A tryptophan on a strand is the only aromatic residue in this site on the bacterial toxin RelE4. Beside it lie a cluster of arginines and a helical surface rich in small and aliphatic side chains.

Target sequence: MSGRSLRWTRRAVRRLDQIGFHIAKDDPQAAARLVARILSAVDRLGSHPAMGRVGRIKGTREYVFADIPYIVAYRVKSETVDIITVLHSAQRWPLKLD

The starting design was a 68-residue minibinder, with two helices joined by an acidic loop.

Starting sequence: SESKRAEVERIFKELSKEWREIEEEAAKKAAEKGEEEEEEEEDDSPEVQAKIAKVIAKMSSDLLEVLQ

Backbone model:
């Protein structure tokens, strides 16, 4: 009944830090609300890993926010949900494998 | 308000500092093994993973408090 634990990759934390710090320069309360919004949604993925859609990269899923221009890419494993990165909607998946 | 503005700025500044320390630890560990190009994924040691979880929990708690 209990969900999977969350595991944040270093890449995902780096992205969250970059996003928060960048916005906070101009509007700190907006940055706080945005980062808190992302953290809240990610927390629910442990219990509801199917909330996102099948992702563009094999083995991943994507949670697309309706109210902010961000996407959380994540991977569902047997005991964990791994948070891979946070993308701005205009920069879907920046990795180009060739 | 200005007091909340300053508090939020401090939260993100402290987060960035803690995060940089974790990145430096991970980079040092990779350099000791002679592996540079594969630091992107989930092979971090349990110690680094625990530090990441602690930073996330602290950030979540601090942001929730300031948004009250």
């Amino acid at each position: 009944m209990s969900g999977r634990s969350l595991r944040w990759t270093r890449r995902a934390v780096r992205r969250l830090d970059q996003i928060g710090f960048h916005i906070a320069k101009d509007d700190p309360q907006a940055a706080a609300r945005l980062v808190a919004r992302i953290l809240s949604a990610v927390d629910r993925l442990g219990s509801h890993p199917a909330m996102g859609r099948v992702g563009r990269i094999k083995g991943t899923r994507e949670y697309v926010f309706a109210d902010i221009p961000y996407i959380v890419a994540y991977r569902v494993k047997s005991e964990t949900v791994d948070i891979i990165t946070v993308l701005h909607s205009a920069q879907r998946w920046p990795l180009k494998l060739d | 308000s200005e007091s909340k503005r300053a508090e939020v700025e401090r939260i993100f500044k402290e987060l960035s500092k803690e995060w940089r320390e974790i990145e430096e630890e991970a980079a040092k560990k990779a350099a000791e093994k002679g592996e540079e190009e594969e630091e992107e994924e989930e092979d971090d040691s349990p110690e680094v993973q625990a530090k990441i979880a602690k930073v996330i929990a602290k950030m979540s708690s601090d942001l929730l408090e300031v948004l009250q």

All structures and changes in binding described here were computed, and none was measured. Each candidate was built on, and compared with, the best design so far. Swapped residues belong to the binder, and the residues they contact belong to the target.

## Candidate 1

Ile56→Arg replaced a second-helix residue that rested against the target's Trp8 and Val13. The candidate ranked far lower. Arginine kept Trp8, reached Leu39 and formed a salt bridge with the target's Asp43, but left Val13. The bridge probably could not repay the cost of a long, charged side chain in a nonpolar patch.

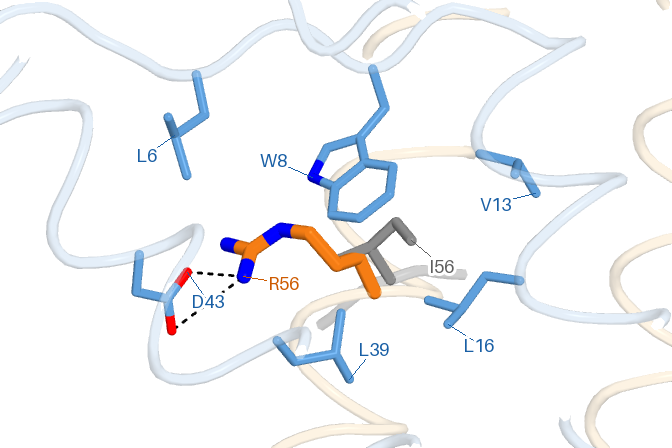
Ile56→Arg near target Trp8, Val13, Leu39 and Asp43, with the old side chain gray, the new one orange and the target blue. Throughout, dashed lines are the polar contacts of just the one model drawn; the discussion ignores those that don't recur across predictions.

## Candidate 2

In Phe12→Leu/Glu40→Asp, the first-helix phenylalanine had covered Gly20, Ala24, Ala31, Ala32 and Val35, while the loop glutamate had no stable partner. Predicted affinity was essentially unchanged, and the pair was not kept. Leu12 touched only Pro28, and Asp40 stayed free. The contacts do not explain why losing so much packing cost so little.

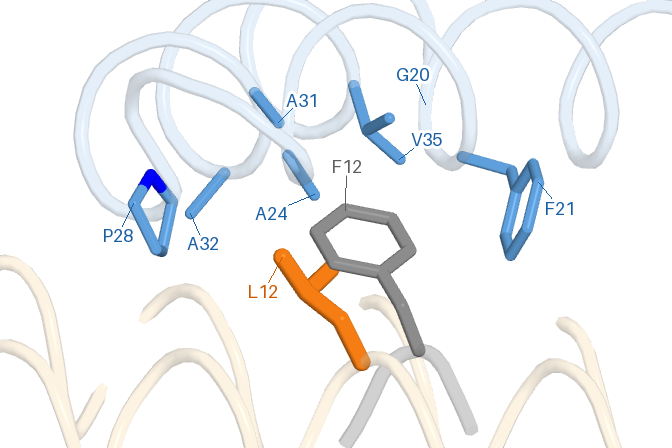
Phe12→Leu among target Gly20, Ala24, Pro28, Ala31, Ala32 and Val35.

## Candidate 3

Ile56→Phe put an aromatic ring in place of the side chain lying on Trp8 and Val13. Predicted affinity decreased. The ring kept both partners and added Leu16 and Leu39, but the binder's Val8 and Phe12 lost Ala32, and its Glu9 lost Pro28. The extra bulk may have unseated the first helix.

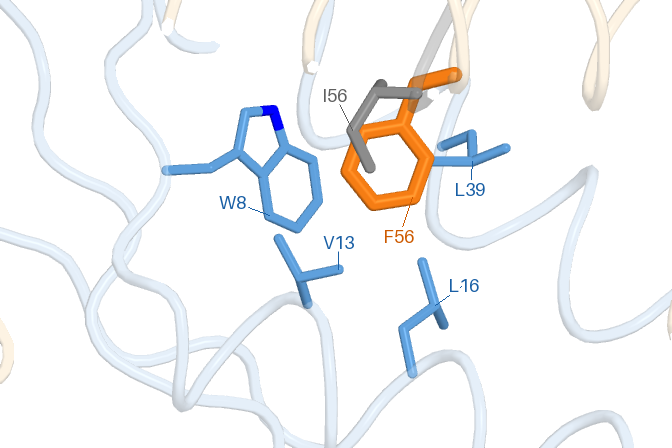
Ile56→Phe with target Trp8, Val13, Leu16 and Leu39.

## Candidate 4

Glu39→Tyr/Gln49→Asp altered a loop residue with no lasting contact and a second-helix residue lying against Arg7. The ranking held level, so neither was retained. Tyr39 met Arg11, Asp49 added a salt bridge to Arg7, and the binder's Ile52 gained Arg10. Water may compete too well for these polar partners to yield a net gain.

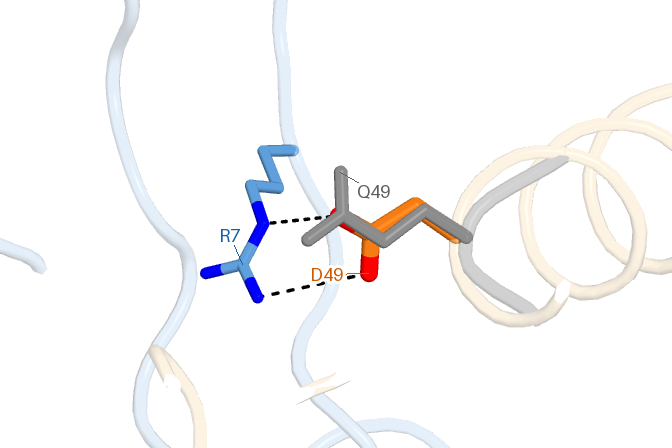
Gln49→Asp beside target Arg7.

## Candidate 5

Val8→Leu/Glu42→Lys changed a first-helix contact with Pro28 and Ala32 and a loop salt bridge to Arg75. This candidate ranked about the same and was set aside. Leu8 additionally reached Gln29, while Lys42 lost the bridge and only grazed Arg7. Either both effects were small or they offset each other.

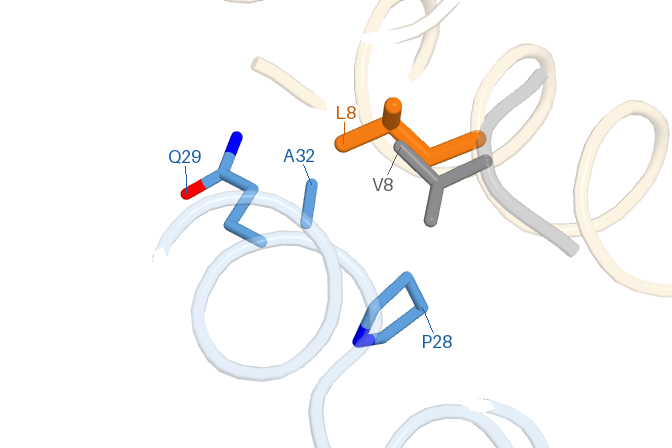
Val8→Leu with target Pro28, Gln29 and Ala32.

## Candidate 6

Phe12→Tyr added a hydroxyl to the ring covering Gly20, Ala24, Ala31, Ala32 and Val35. The design ranked lower. Tyrosine held only Gly20 and Ala24, suggesting that this nonpolar surface could not accommodate the hydroxyl without displacing the ring.

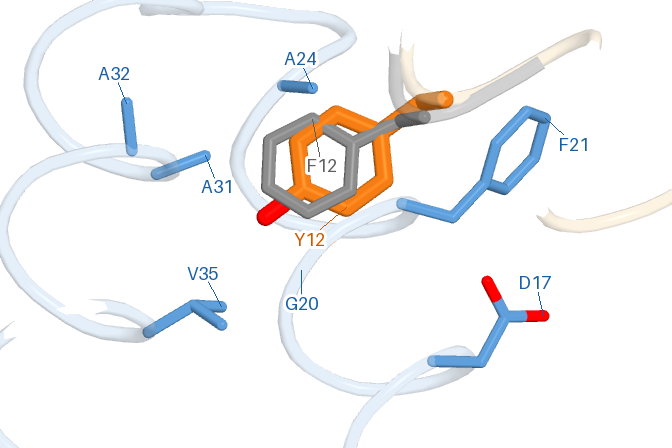
Phe12→Tyr among target Gly20, Ala24, Ala31, Ala32 and Val35.

## Candidate 7

Glu41→Val/Glu42→Asn removed two loop charges, the first without a regular partner and the second paired with Arg75. Predicted affinity hardly moved, and the swaps were dropped. Val41 brushed Arg10 and Asp98, and Asn42 brushed Arg7. Elsewhere, the binder's Glu37 bridged to Arg10 and its Leu15 met Asp17, while its Gln49 left Arg7. The loop seemed able to trade one ion pair for another.

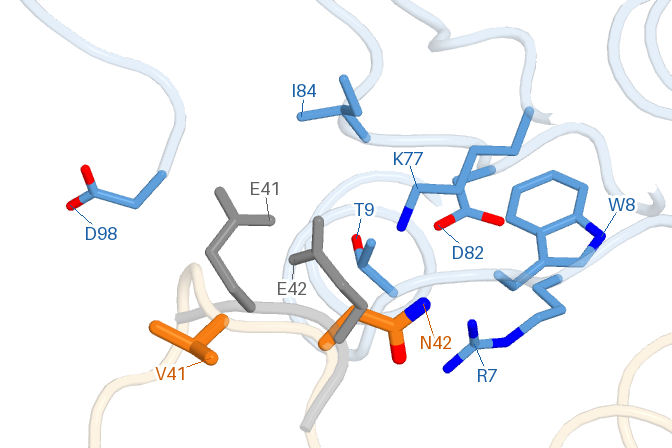
Glu41→Val/Glu42→Asn near target Arg7, Trp8, Thr9 and Asp98.

## Candidate 8

Ser1→Thr/Val66→Ile enlarged residues near the binder's two ends, which had lightly touched Gln29 and Ala32, respectively. A decrease in predicted affinity followed. Neither new residue held a persistent contact. Such faint losses explain little, and neither swap could be singled out.

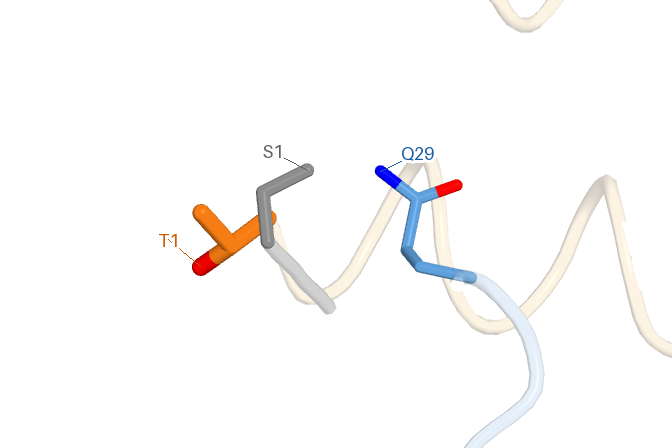
Ser1→Thr near target Gln29.

## Candidate 9

Ile56→Tyr again replaced the side chain on Trp8 and Val13. Predicted affinity decreased sharply. Tyrosine lay against Trp8 and Leu39 but lost Val13, and the binder's Trp19 came away from Arg10 and Arg14. All three larger replacements had fared poorly, the two with polar tips worst, which implied a tight, nonpolar space.

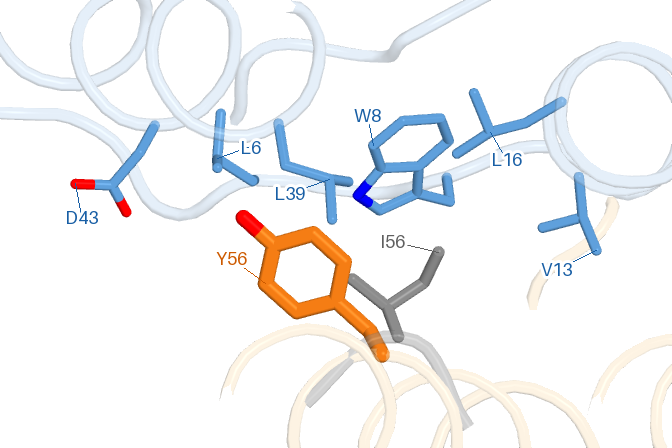
Ile56→Tyr with target Trp8, Val13, Leu16 and Leu39.

## Candidate 10

Trp19→Phe shrank a first-helix ring that lay across Arg10, Val13, Arg14 and Asp17. The candidate ranked higher and became the best design so far. Phe19 kept all those partners except Asp17, which the binder's Leu15 now contacted, while its Phe12 lost Ala24. The smaller ring may have fitted more easily between Val13 and the aliphatic stems of the arginines.

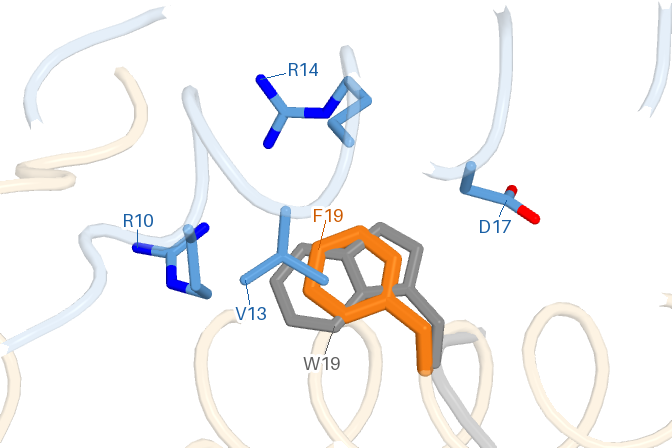
Trp19→Phe against target Arg10, Val13, Arg14 and Asp17.

## Candidate 11

Glu40→Asp shortened a loop residue that, in the Phe19 design, just skimmed Arg10. No clear change in rank resulted, and glutamate stayed. Asp40 lay against the target's Asp98, and the binder's Phe12 regained Ala24. A swap that preserved charge at the edge of the interface probably had little to alter.

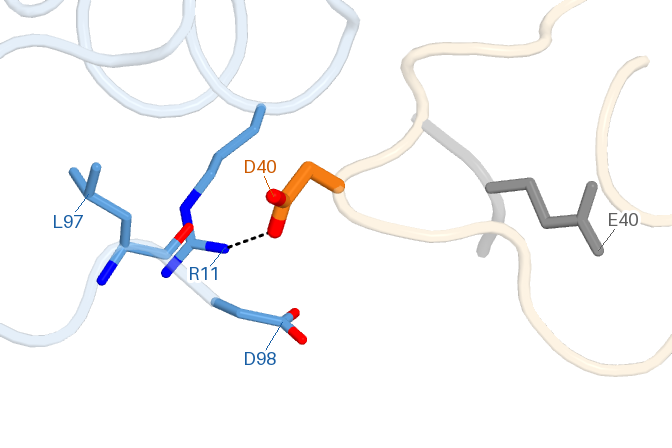
Glu40→Asp near target Arg11, Leu97 and Asp98, with the old binder overlaid on the new pose.

## Candidate 12

Arg5→Glu reversed the charge of a first-helix residue resting on Pro28. Predicted affinity stayed about level, and the swap was not adopted. Glu5 also rested on Pro28, so the contact likely depended on the side chain's hydrocarbon stem more than its charge.

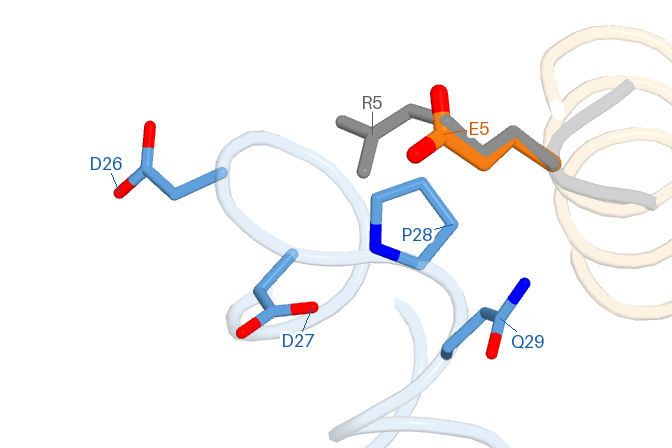
Arg5→Glu beside target Asp26, Asp27, Pro28 and Gln29.

## Candidate 13

Gln49→Met/Leu63→Trp changed two second-helix residues, the first lying on Arg7 and the second on Ala32, Val35 and Ala36. This pair ranked much lower. Met49 only grazed Arg7 and Trp8, and Trp63 lost Ala36. The binder's Leu15 left Asp17, although its Phe12 regained Ala24. Crowding by the tryptophan was a plausible cause, but neither swap was tested alone.

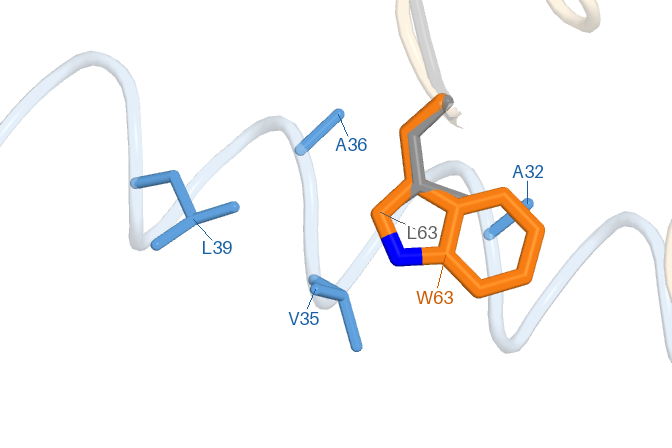
Leu63→Trp against target Ala32, Val35, Ala36 and Leu39.

## Candidate 14

Phe12→Ala removed the ring that now covered Gly20, Ala31, Ala32 and Val35. The decrease in predicted affinity was large. Alanine made only a glancing contact with Asp17. Given the earlier tolerance of leucine and the poorer result with tyrosine, the position appeared to need a sizeable, wholly nonpolar side chain.

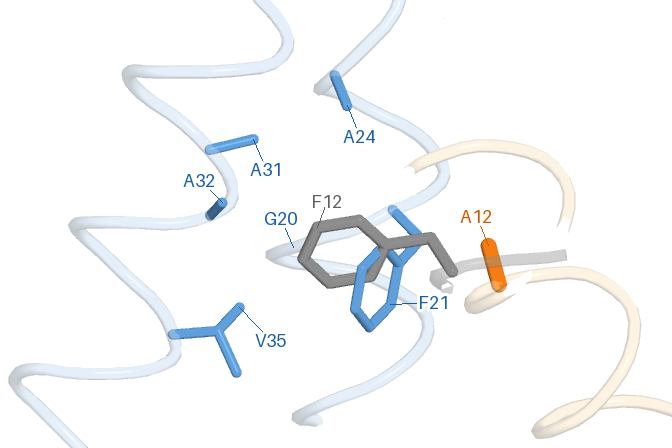
Phe12→Ala near target Gly20, Ala31, Ala32 and Val35.

## Candidate 15

Lys4→His/Gln49→Glu replaced a faint first-helix contact with Gln29 and the residue lying against Arg7. The candidate ranked alongside the best design so far without replacing it. His4 remained marginal, and Glu49 formed a salt bridge with Arg7. The binder's Glu41 also bridged to Arg10, its Glu42 met Thr9, and its Phe12 regained Ala24. As in candidate 4, new ion pairs seemed to add little.

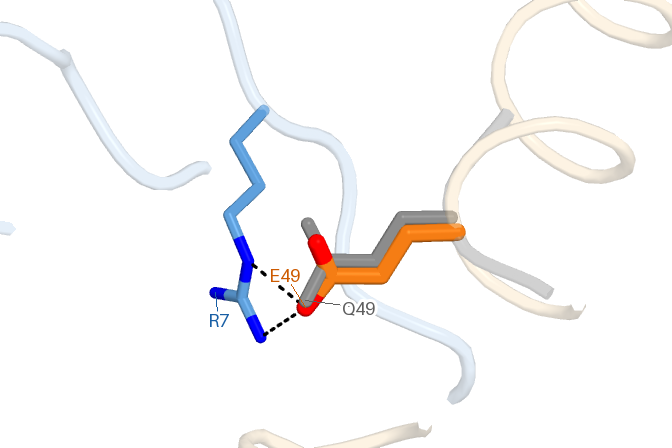
Gln49→Glu beside target Arg7.

## Candidate 16

Leu15→Phe/Ile52→Leu changed one residue on each helix, the leucine having touched Asp17 and the isoleucine Trp8 and Arg10. Predicted affinity increased, and both swaps were carried forward. Phe15 kept Asp17 and added Val13, while Leu52 kept Arg10 and exchanged Trp8 for Val13. The binder's Glu23 lost its salt bridge to Arg10. Fuller burial of Val13 may explain the gain, though the two contributions could not be separated.

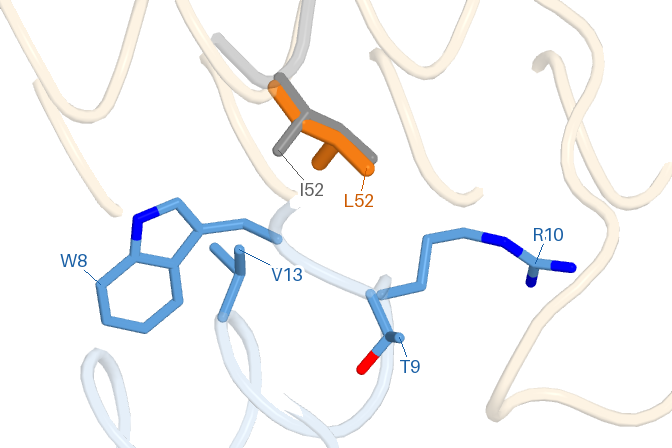
Ile52→Leu with target Trp8, Thr9, Arg10 and Val13.

## Candidate 17

Glu40→Asp was applied to the updated design, where the glutamate still only brushed Arg10. The ranking was effectively unchanged, and the swap was left out. Asp40 faintly touched Arg11, again suggesting a minor role for this loop position.

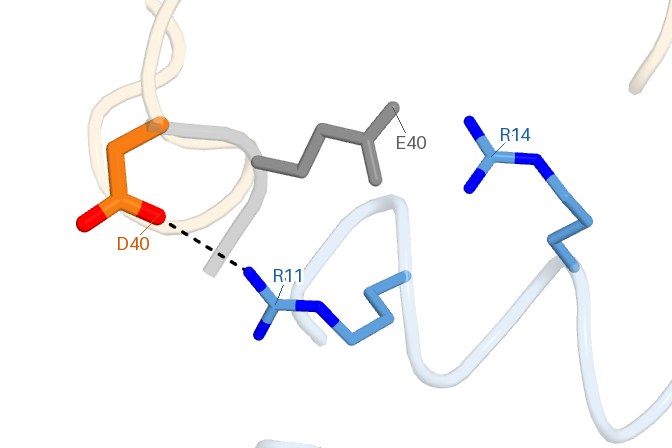
Glu40→Asp near target Arg11 and Arg14.

## Final design and site preferences

Candidate 16, carrying Leu15→Phe/Trp19→Phe/Ile52→Leu relative to the start, was the best overall. It ranked far higher than the starting design, and its interface was predicted with confidence.

Final sequence: SESKRAEVERIFKEFSKEFREIEEEAAKKAAEKGEEEEEEEEDDSPEVQAKLAKVIAKMSSDLLEVLQ

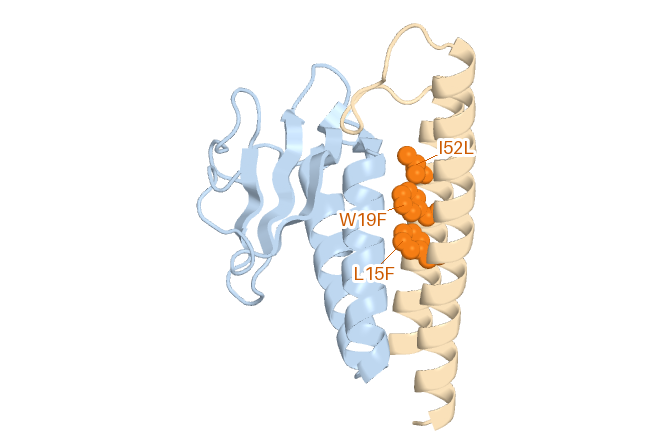
The final complex, with the target pale blue, the binder pale orange and the side chains that differ from the start as orange spheres.

The predictions favored closely fitted nonpolar packing around the target's Val13, supplied by the binder's Phe15, Phe19, Leu52 and Ile56. Phenylalanine was preferred to tryptophan at position 19, and position 56 called for a compact aliphatic side chain against the target's Trp8. A second patch, spanning the target's Gly20, Ala31, Ala32 and Val35, favored a large nonpolar residue at binder position 12. The binder's Val8, Met59, Leu63 and Leu67 extended this packing.

Around that core, the binder's Ser16 hydrogen-bonded to the target's Asp17, and its Glu23, Glu41, Glu42 and Asp44 paired with the target's Arg14, Arg11, Arg75 and Arg10, respectively. These acids complemented the basic rim, but candidates that added or exchanged ion pairs there showed no clear benefit. The predictions argued against bulky or polar residues at binder position 56, against alanine or tyrosine at position 12 and, less certainly, against tryptophan at position 63.